# Interface edits in a minibinder against a RES domain-containing protein

The starting design is a 70-residue minibinder, modelled with two strands, a helix and its loops lying against a RES domain-containing protein from Lujinxingiaceae.

Target sequence: MHAFRLTDAKYASTAFDGEGARRFGGRWNHRGSAVAYTSESLALATLEQLVHVAAGIPLNNRVAIRVDIPPELPIRTILPDQLPEDWRRVDGLRALKTLGSEWLLSQESALLRVPSVIIPSEFNLLINPAHPDLERLHFHPPEPFEFDPRLLS

Starting design: SERFLMTFLLESGDPVDFEAEPDSDDPNTLNIWFIDDDDDDEDQQELFDIIKKAFKERFGINVKLKKRKR

The binder's first strand runs past target Q49, H52 and I57, while its second reaches target R5, R27, V90 and L93. An acidic loop faces target H30, R31 and K97, and the helix stretches from target R23 and F24 to target A54 and A55.

All structures and effects on binding here are computed, not measured. Each mutant is built on and compared with the reference, the best design up to that point. Residues belong to the binder unless marked as the target's.

## The helix and the strand residues L5 and D14

The first mutant is D39Q/D43W/Q44D/E46W. D43 and E46 form salt bridges with target R23, Q44 rests against target R31, and D39 has no stable partner. For this mutant, predicted binding is lower. Both tryptophans reach target F24 and D44 pairs with target R31, but the bridges to target R23 disappear. Aromatic packing may be a poor substitute for charge pairing here.

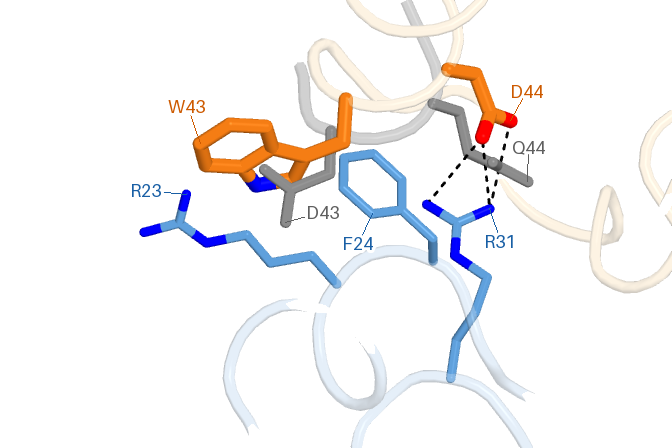
D43W and Q44D beside target R23, F24 and R31, with old side chains gray, new ones orange and target residues blue. Here and below, any dashes link polar atoms that lie close in one sampled model; the text follows the consensus of the predictions, so the two can differ.

D39K/L47K changes the same loop position and a helix leucine lying against target F24. With these edits in the binder, predicted affinity holds, and the reference stays. K47 still meets target F24 and hydrogen-bonds to its backbone, while K39 makes a backbone hydrogen bond with target R31. These gains may offset the positive charge that K47 brings near that arginine.

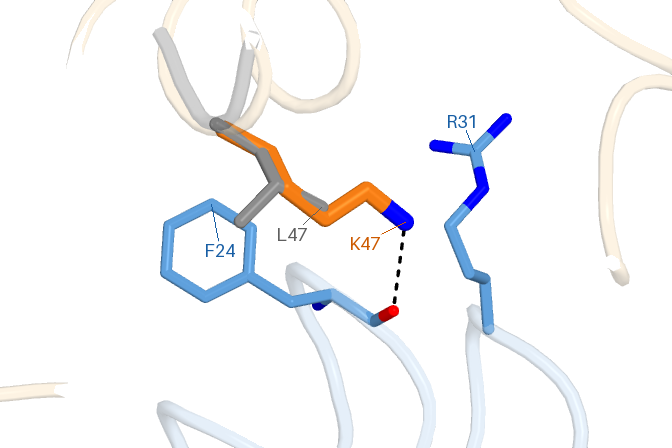
L47K beside target F24 and R31.

L5R/D14A replaces a leucine touching target V90 and L93 and an aspartate paired with target R5. This mutant should bind about as the reference does. R5 hydrogen-bonds to the backbone of target R88 but approaches the like charge of target R27. A14 trades the salt bridge for contact with target A21 and Y37, so gains and losses plausibly cancel.

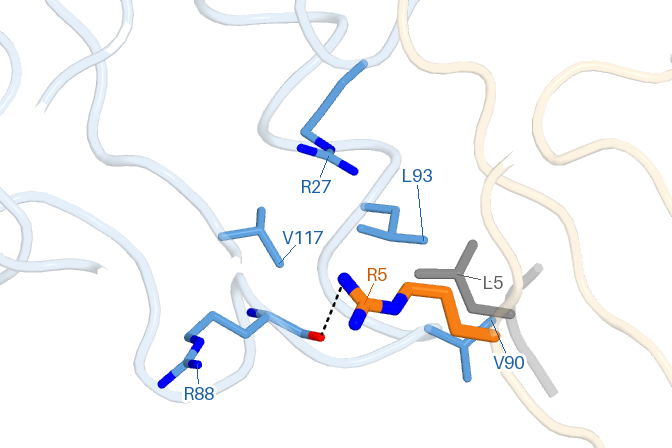
L5R among target R27, R88, V90 and L93.

L5M alone alters that leucine beside target V90 and L93. Introduced into the reference, it produces no net change in predicted binding and is not retained. Methionine keeps the same partners, as might be expected of a flexible, nonpolar side chain of similar size.

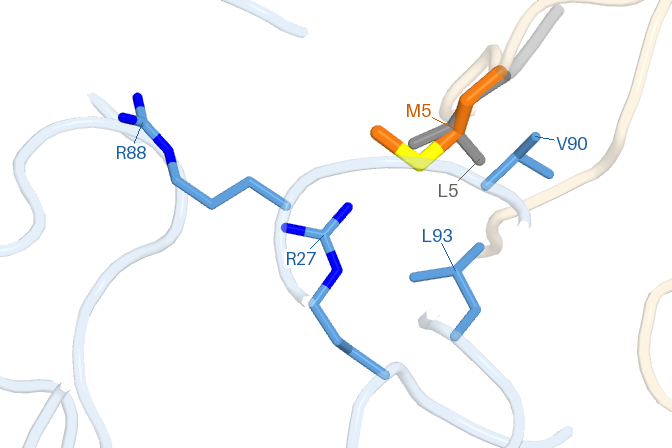
L5M among target R27, R88, V90 and L93.

D43L/E46W/F55E/F59Y spans the helix. The acids pair with target R23, F55 grazes target A55, and F59 lies on target A54 and A55. The combination is predicted to compromise affinity. L43 and W46 contact target F24, E55 only brushes target V53, and Y59 has no lasting contact. Lost charge pairing with target R23 is again a possible cause, alongside the lost packing at position 59.

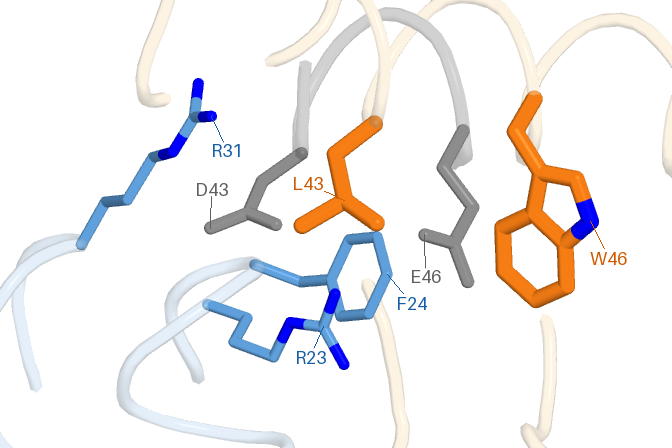
D43L and E46W near target R23, F24 and R31.

D40E/F59H combines a loop position lacking stable contacts with the phenylalanine on target A54 and A55. In this mutant, modelled binding is stronger, and it becomes the reference. H59 hydrogen-bonds to the backbone of target A54, and L9 gains a backbone-to-backbone bond with target I57. E40 stays free, making histidine the likelier contributor, although neither edit is tested alone. Its polar ring can engage exposed backbone in a way phenylalanine cannot.

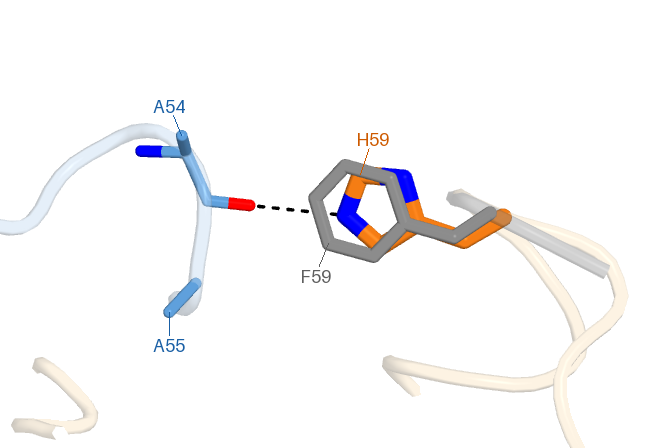
F59H beside target A54 and A55.

## The strands and the acidic loop

In L9A/G13V/D17S/D41N, the original L9 touches target Q49 and L59 and bonds to the backbone of target I57. G13 skims target L6, Q49 and R62, while D17 and D41 pair with target R27 and R31, respectively. Predicted binding is far lower. The mutant cannot be placed reliably on the target, so no contacts explain the loss. Reduced packing, crowding at the glycine and removal of charges are all candidates.

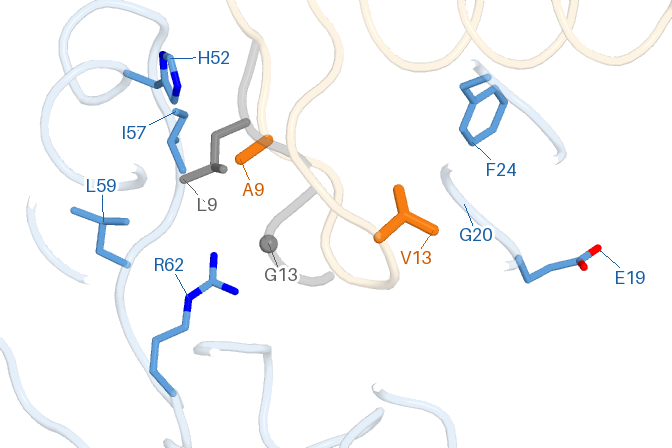
L9A and G13V with target F24, H52, I57, L59 and R62.

S12N/D36E/D39W/R58Q alters the loops and helix. S12 makes backbone hydrogen bonds with target R5 and T7, as D39 does with target R31. D36 engages target H30, R31 and K97, and R58 bonds to the backbone of target V53 and G56. With these edits, predicted affinity rises, and all are carried forward. N12 and E36 preserve their predecessors' partners, W39 lies against target R31, and Q58 keeps the bond to target G56. M6 and the L9 backbone also engage target A55. A better-seated first strand may explain the gain, which cannot be assigned to any one edit.

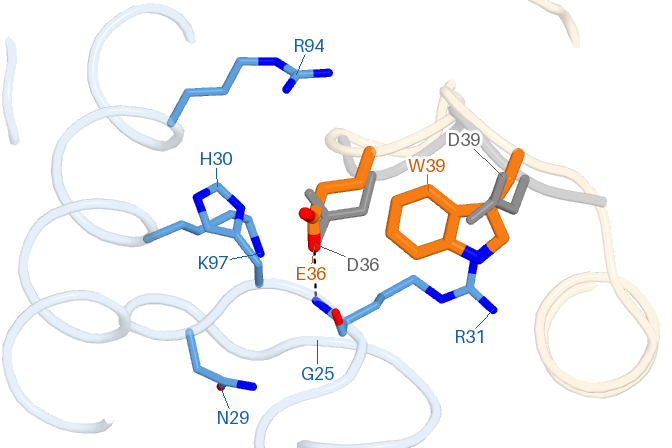
D36E and D39W near target H30, R31, R94 and K97.

P15L replaces a second-strand proline that has no stable target contact. The mutant is expected to bind more avidly than the reference, and takes its place. L15 packs against target H52, and E11 gains a backbone-to-backbone bond with target D8. Leucine probably helps by covering the histidine ring, and perhaps by restoring the backbone NH group that proline lacks.

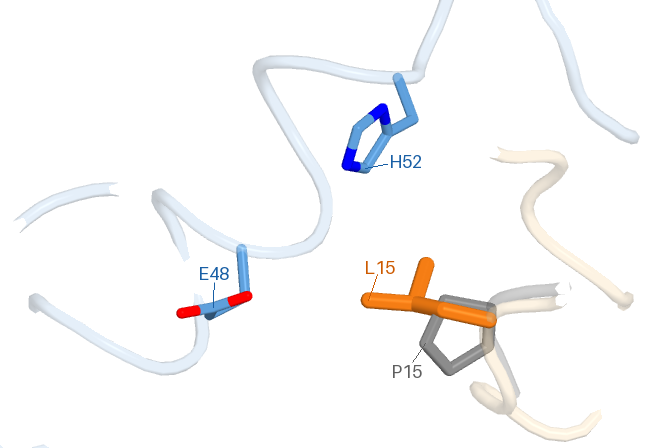
P15L beside target E48 and H52.

F8L/L9I/L15K/D43N changes that leucine on target H52, along with F8 on target A55, G56 and I57, L9 on target Q49 and L59, and D43 at target R23. The set produces a loss in predicted binding. K15 gains a salt bridge with target E48, but I9 lacks the backbone bonds to target A55 and I57, and N43 holds target R23 by a hydrogen bond instead of a salt bridge. The new charge pair apparently cannot cover these losses.

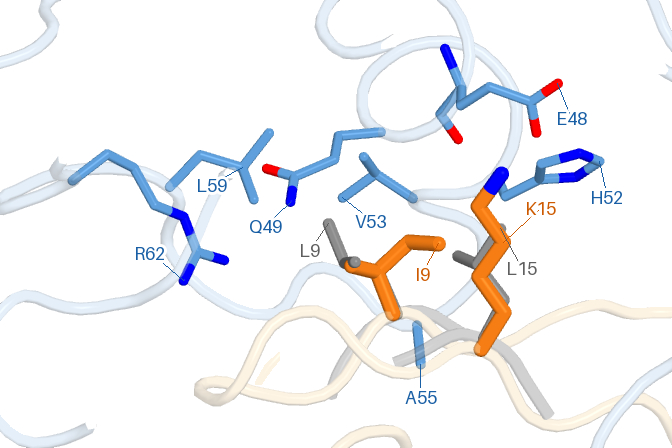
L9I and L15K with target E48, Q49, H52, A55 and L59.

L5F/Q44R edits residues resting on target V90 and R31, respectively. The pair compromises predicted affinity. F5 contacts target L93 instead, and R44 remains against target R31. Since position 5 accepts other side chains, repulsion between the arginines is a reasonable explanation, though the rigid phenyl ring may also cost something.

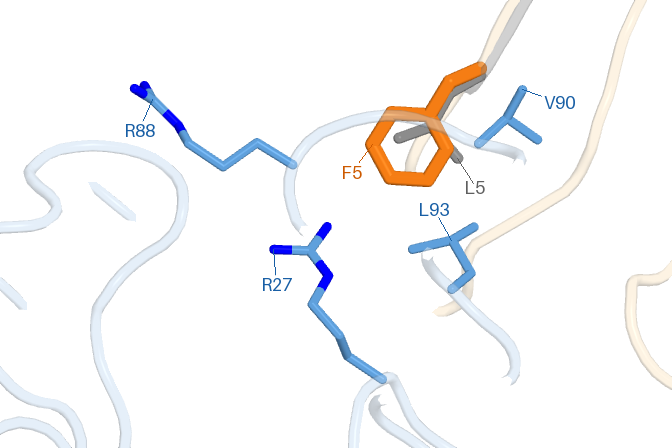
L5F among target R27, R88, V90 and L93.

E19F/I35Y/E46D/L47F involves E19 on target V90, I35 on target L93, R94 and K97, and the helix contacts with target R23 and F24. In this mutant, the modelled association is weaker than in the reference. The side chains keep their partners, but Y35 loses the backbone hydrogen bond with target R94, and M6 and E11 shed packing contacts. The bulkier rings may shift how the binder sits.

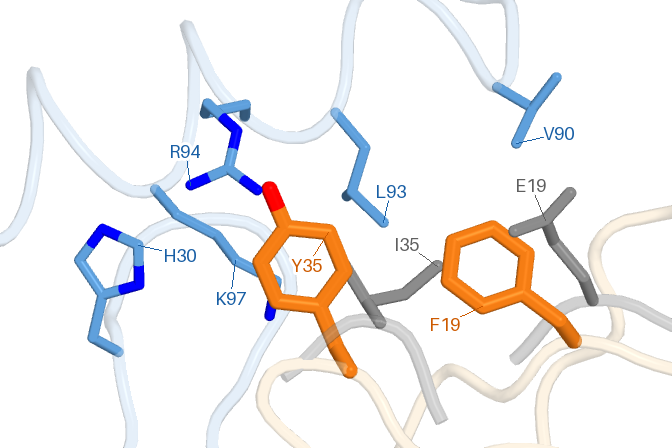
I35Y and E19F near target V90, L93, R94 and K97.

## The interface edges and the loop between the strands

F18Y/D38N changes a strand residue with no stable target partner and a loop aspartate paired with target R31. Predicted binding is steady, and the reference stands. Y18 remains unengaged, N38 only grazes target R31, and E36 loses its bridge to target K97. These salt bridges seem to contribute little.

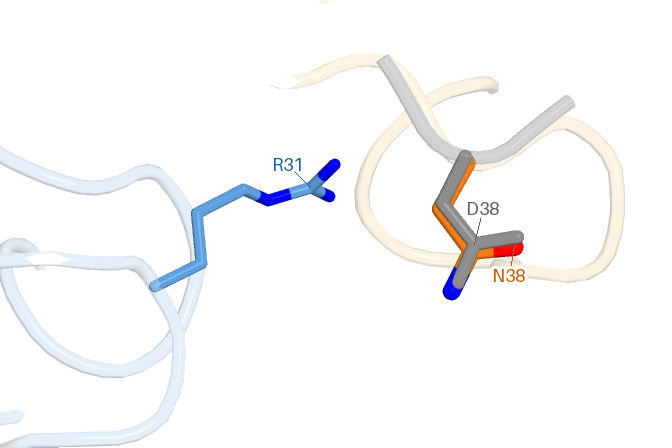
D38N, from the F18Y/D38N mutant, beside target R31.

M6E/N62T alters a methionine on target A55 and a fourth-strand asparagine without lasting target contact. When these edits enter the binder, computed affinity holds. E6 still rests on target A55 and T62 stays free, suggesting that the nonpolar stem of glutamate suffices at position 6.

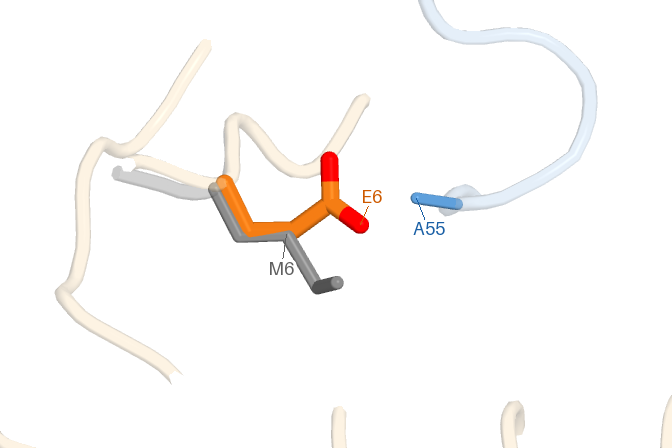
M6E, from the M6E/N62T mutant, beside target A55.

N12Y/D43E changes the loop asparagine lying on target Y11 and the helix aspartate at target R23 and F24. This mutant is predicted to bind far less avidly than the reference. Y12 keeps its backbone bonds and extends to target G20 and F24, while E43 retains the salt bridge but leaves target F24. On the first strand, L5 loses target V90, and M6 and L9 lose their contacts with target A55. The large tyrosine may lever that strand out of place, although its effect is not separated from that of D43E.

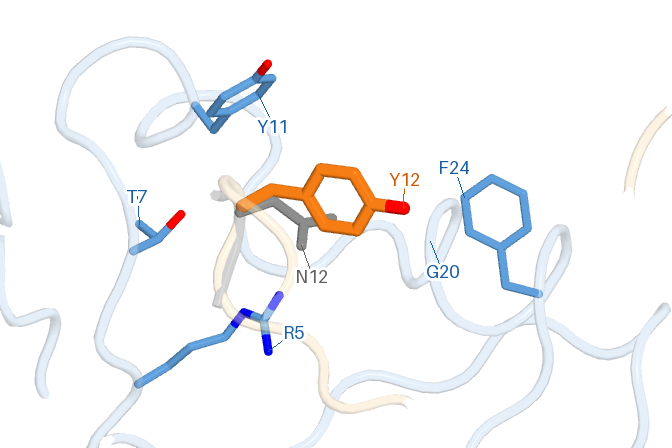
N12Y among target R5, T7, Y11, G20 and F24.

D38N alone removes the charge that pairs this loop position with target R31. It produces no net change in computed binding. N38 again makes only glancing contact, and the bridge from E36 to target K97 again lapses. D41, which also pairs with target R31, may make D38 redundant.

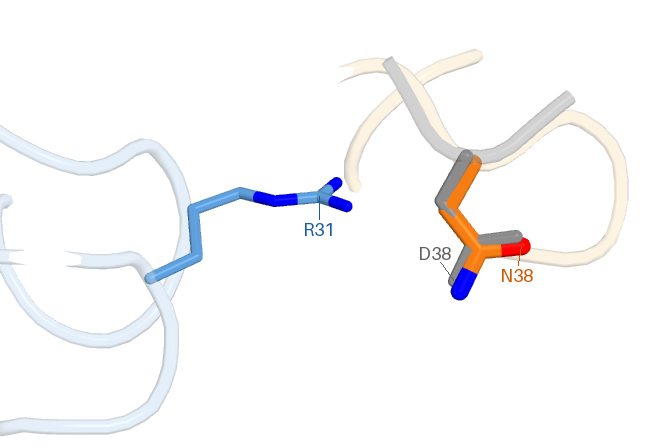
The single edit D38N beside target R31.

M6E/I50M revisits the contact with target A55 and changes a helix isoleucine that just reaches target I57. The pair spares predicted affinity but is not adopted. E6 keeps its partner and M50 meets target F24. The added contact may bring little because L10, D43 and L47 already surround that ring.

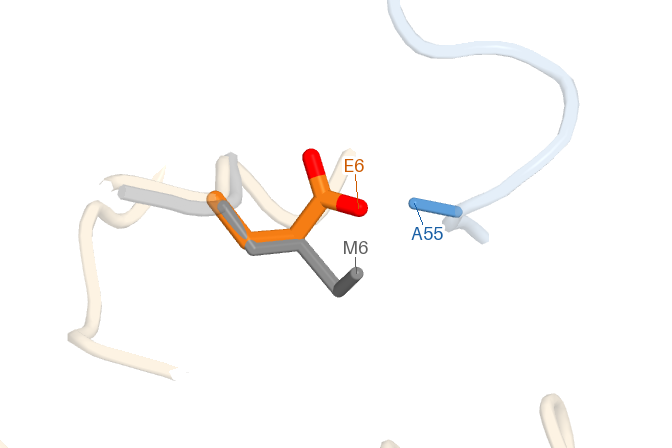
M6E, from the M6E/I50M mutant, beside target A55.

## Strand contacts with target R27, V90, F24 and H52

D17E/E19K alters the second strand, where D17 pairs with target R27 and touches target L93, and E19 lies on target V90. Modelled binding is weaker than in the reference. E17 keeps the salt bridge but leaves target L93, K19 stays on target V90, and M6 and E11 lose packing. The cause is unclear, though a longer acid may fit poorly and lysine may be unwelcome on this arginine-rich surface.

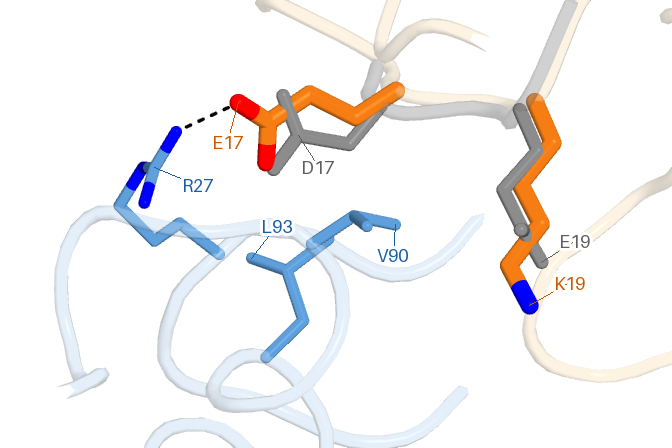
D17E and E19K near target R27, V90 and L93.

L10V/L15Q replaces the leucines on target F24 and H52, respectively. For this pair, predicted binding is lower. The shorter V10 makes no stable contact, while Q15 stays on target H52 and hydrogen-bonds to the backbone of target E48. L9 also loses its backbone bond with target A55. Reduced nonpolar packing probably outweighs the new polar contact.

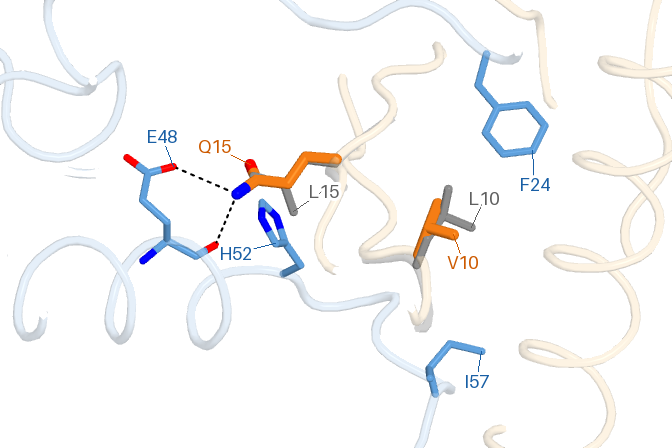
L15Q and L10V with target F24, E48, H52 and I57.

## The whole interface

The best design is the reference established by P15L, carrying S12N/P15L/D36E/D39W/D40E/R58Q/F59H. It is predicted to bind far better than the starting design, and its interface is modelled with confidence.

Final design: SERFLMTFLLENGDLVDFEAEPDSDDPNTLNIWFIEDDWEDEDQQELFDIIKKAFKEQHGINVKLKKRKR

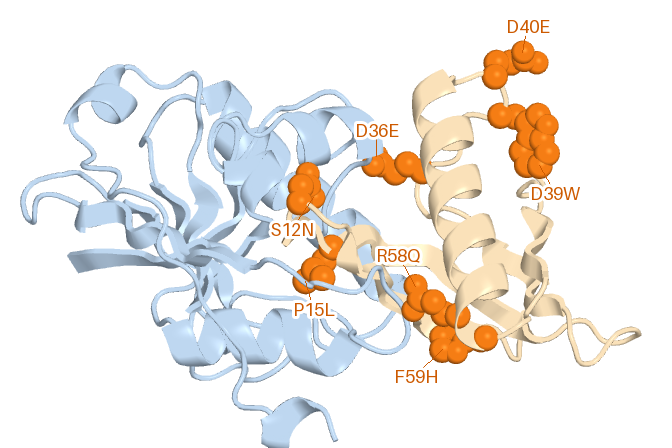
The final complex, with the target pale blue, the binder pale orange and side chains that differ from the start as orange spheres.

The predictions favor nonpolar strand residues flanked by acids that meet the target's basic side chains. Leucine at position 15, against target H52, is the only gain traced to a single edit. Evidence from combined edits supports keeping F8 on target A55 to I57, L10 on target F24, and L9 with its backbone bonded to target A55 and I57. It also supports D17 opposite target R27, and D43 and E46 opposite target R23. In the best design, polar Q58 and H59 bond to the target backbone, I35 covers target L93, R94 and K97, and the acidic E36 and D41 engage target H30, R31 and K97.

Positions 5, 6, 18, 38, 50 and 62 each tolerate some change without predicted gain. The predictions disfavor combinations that remove the acids facing target R23, put arginine at position 44, shorten L9 or L10, make position 15 polar, or introduce lysine at position 19 or aromatic rings at positions 12, 19 and 35.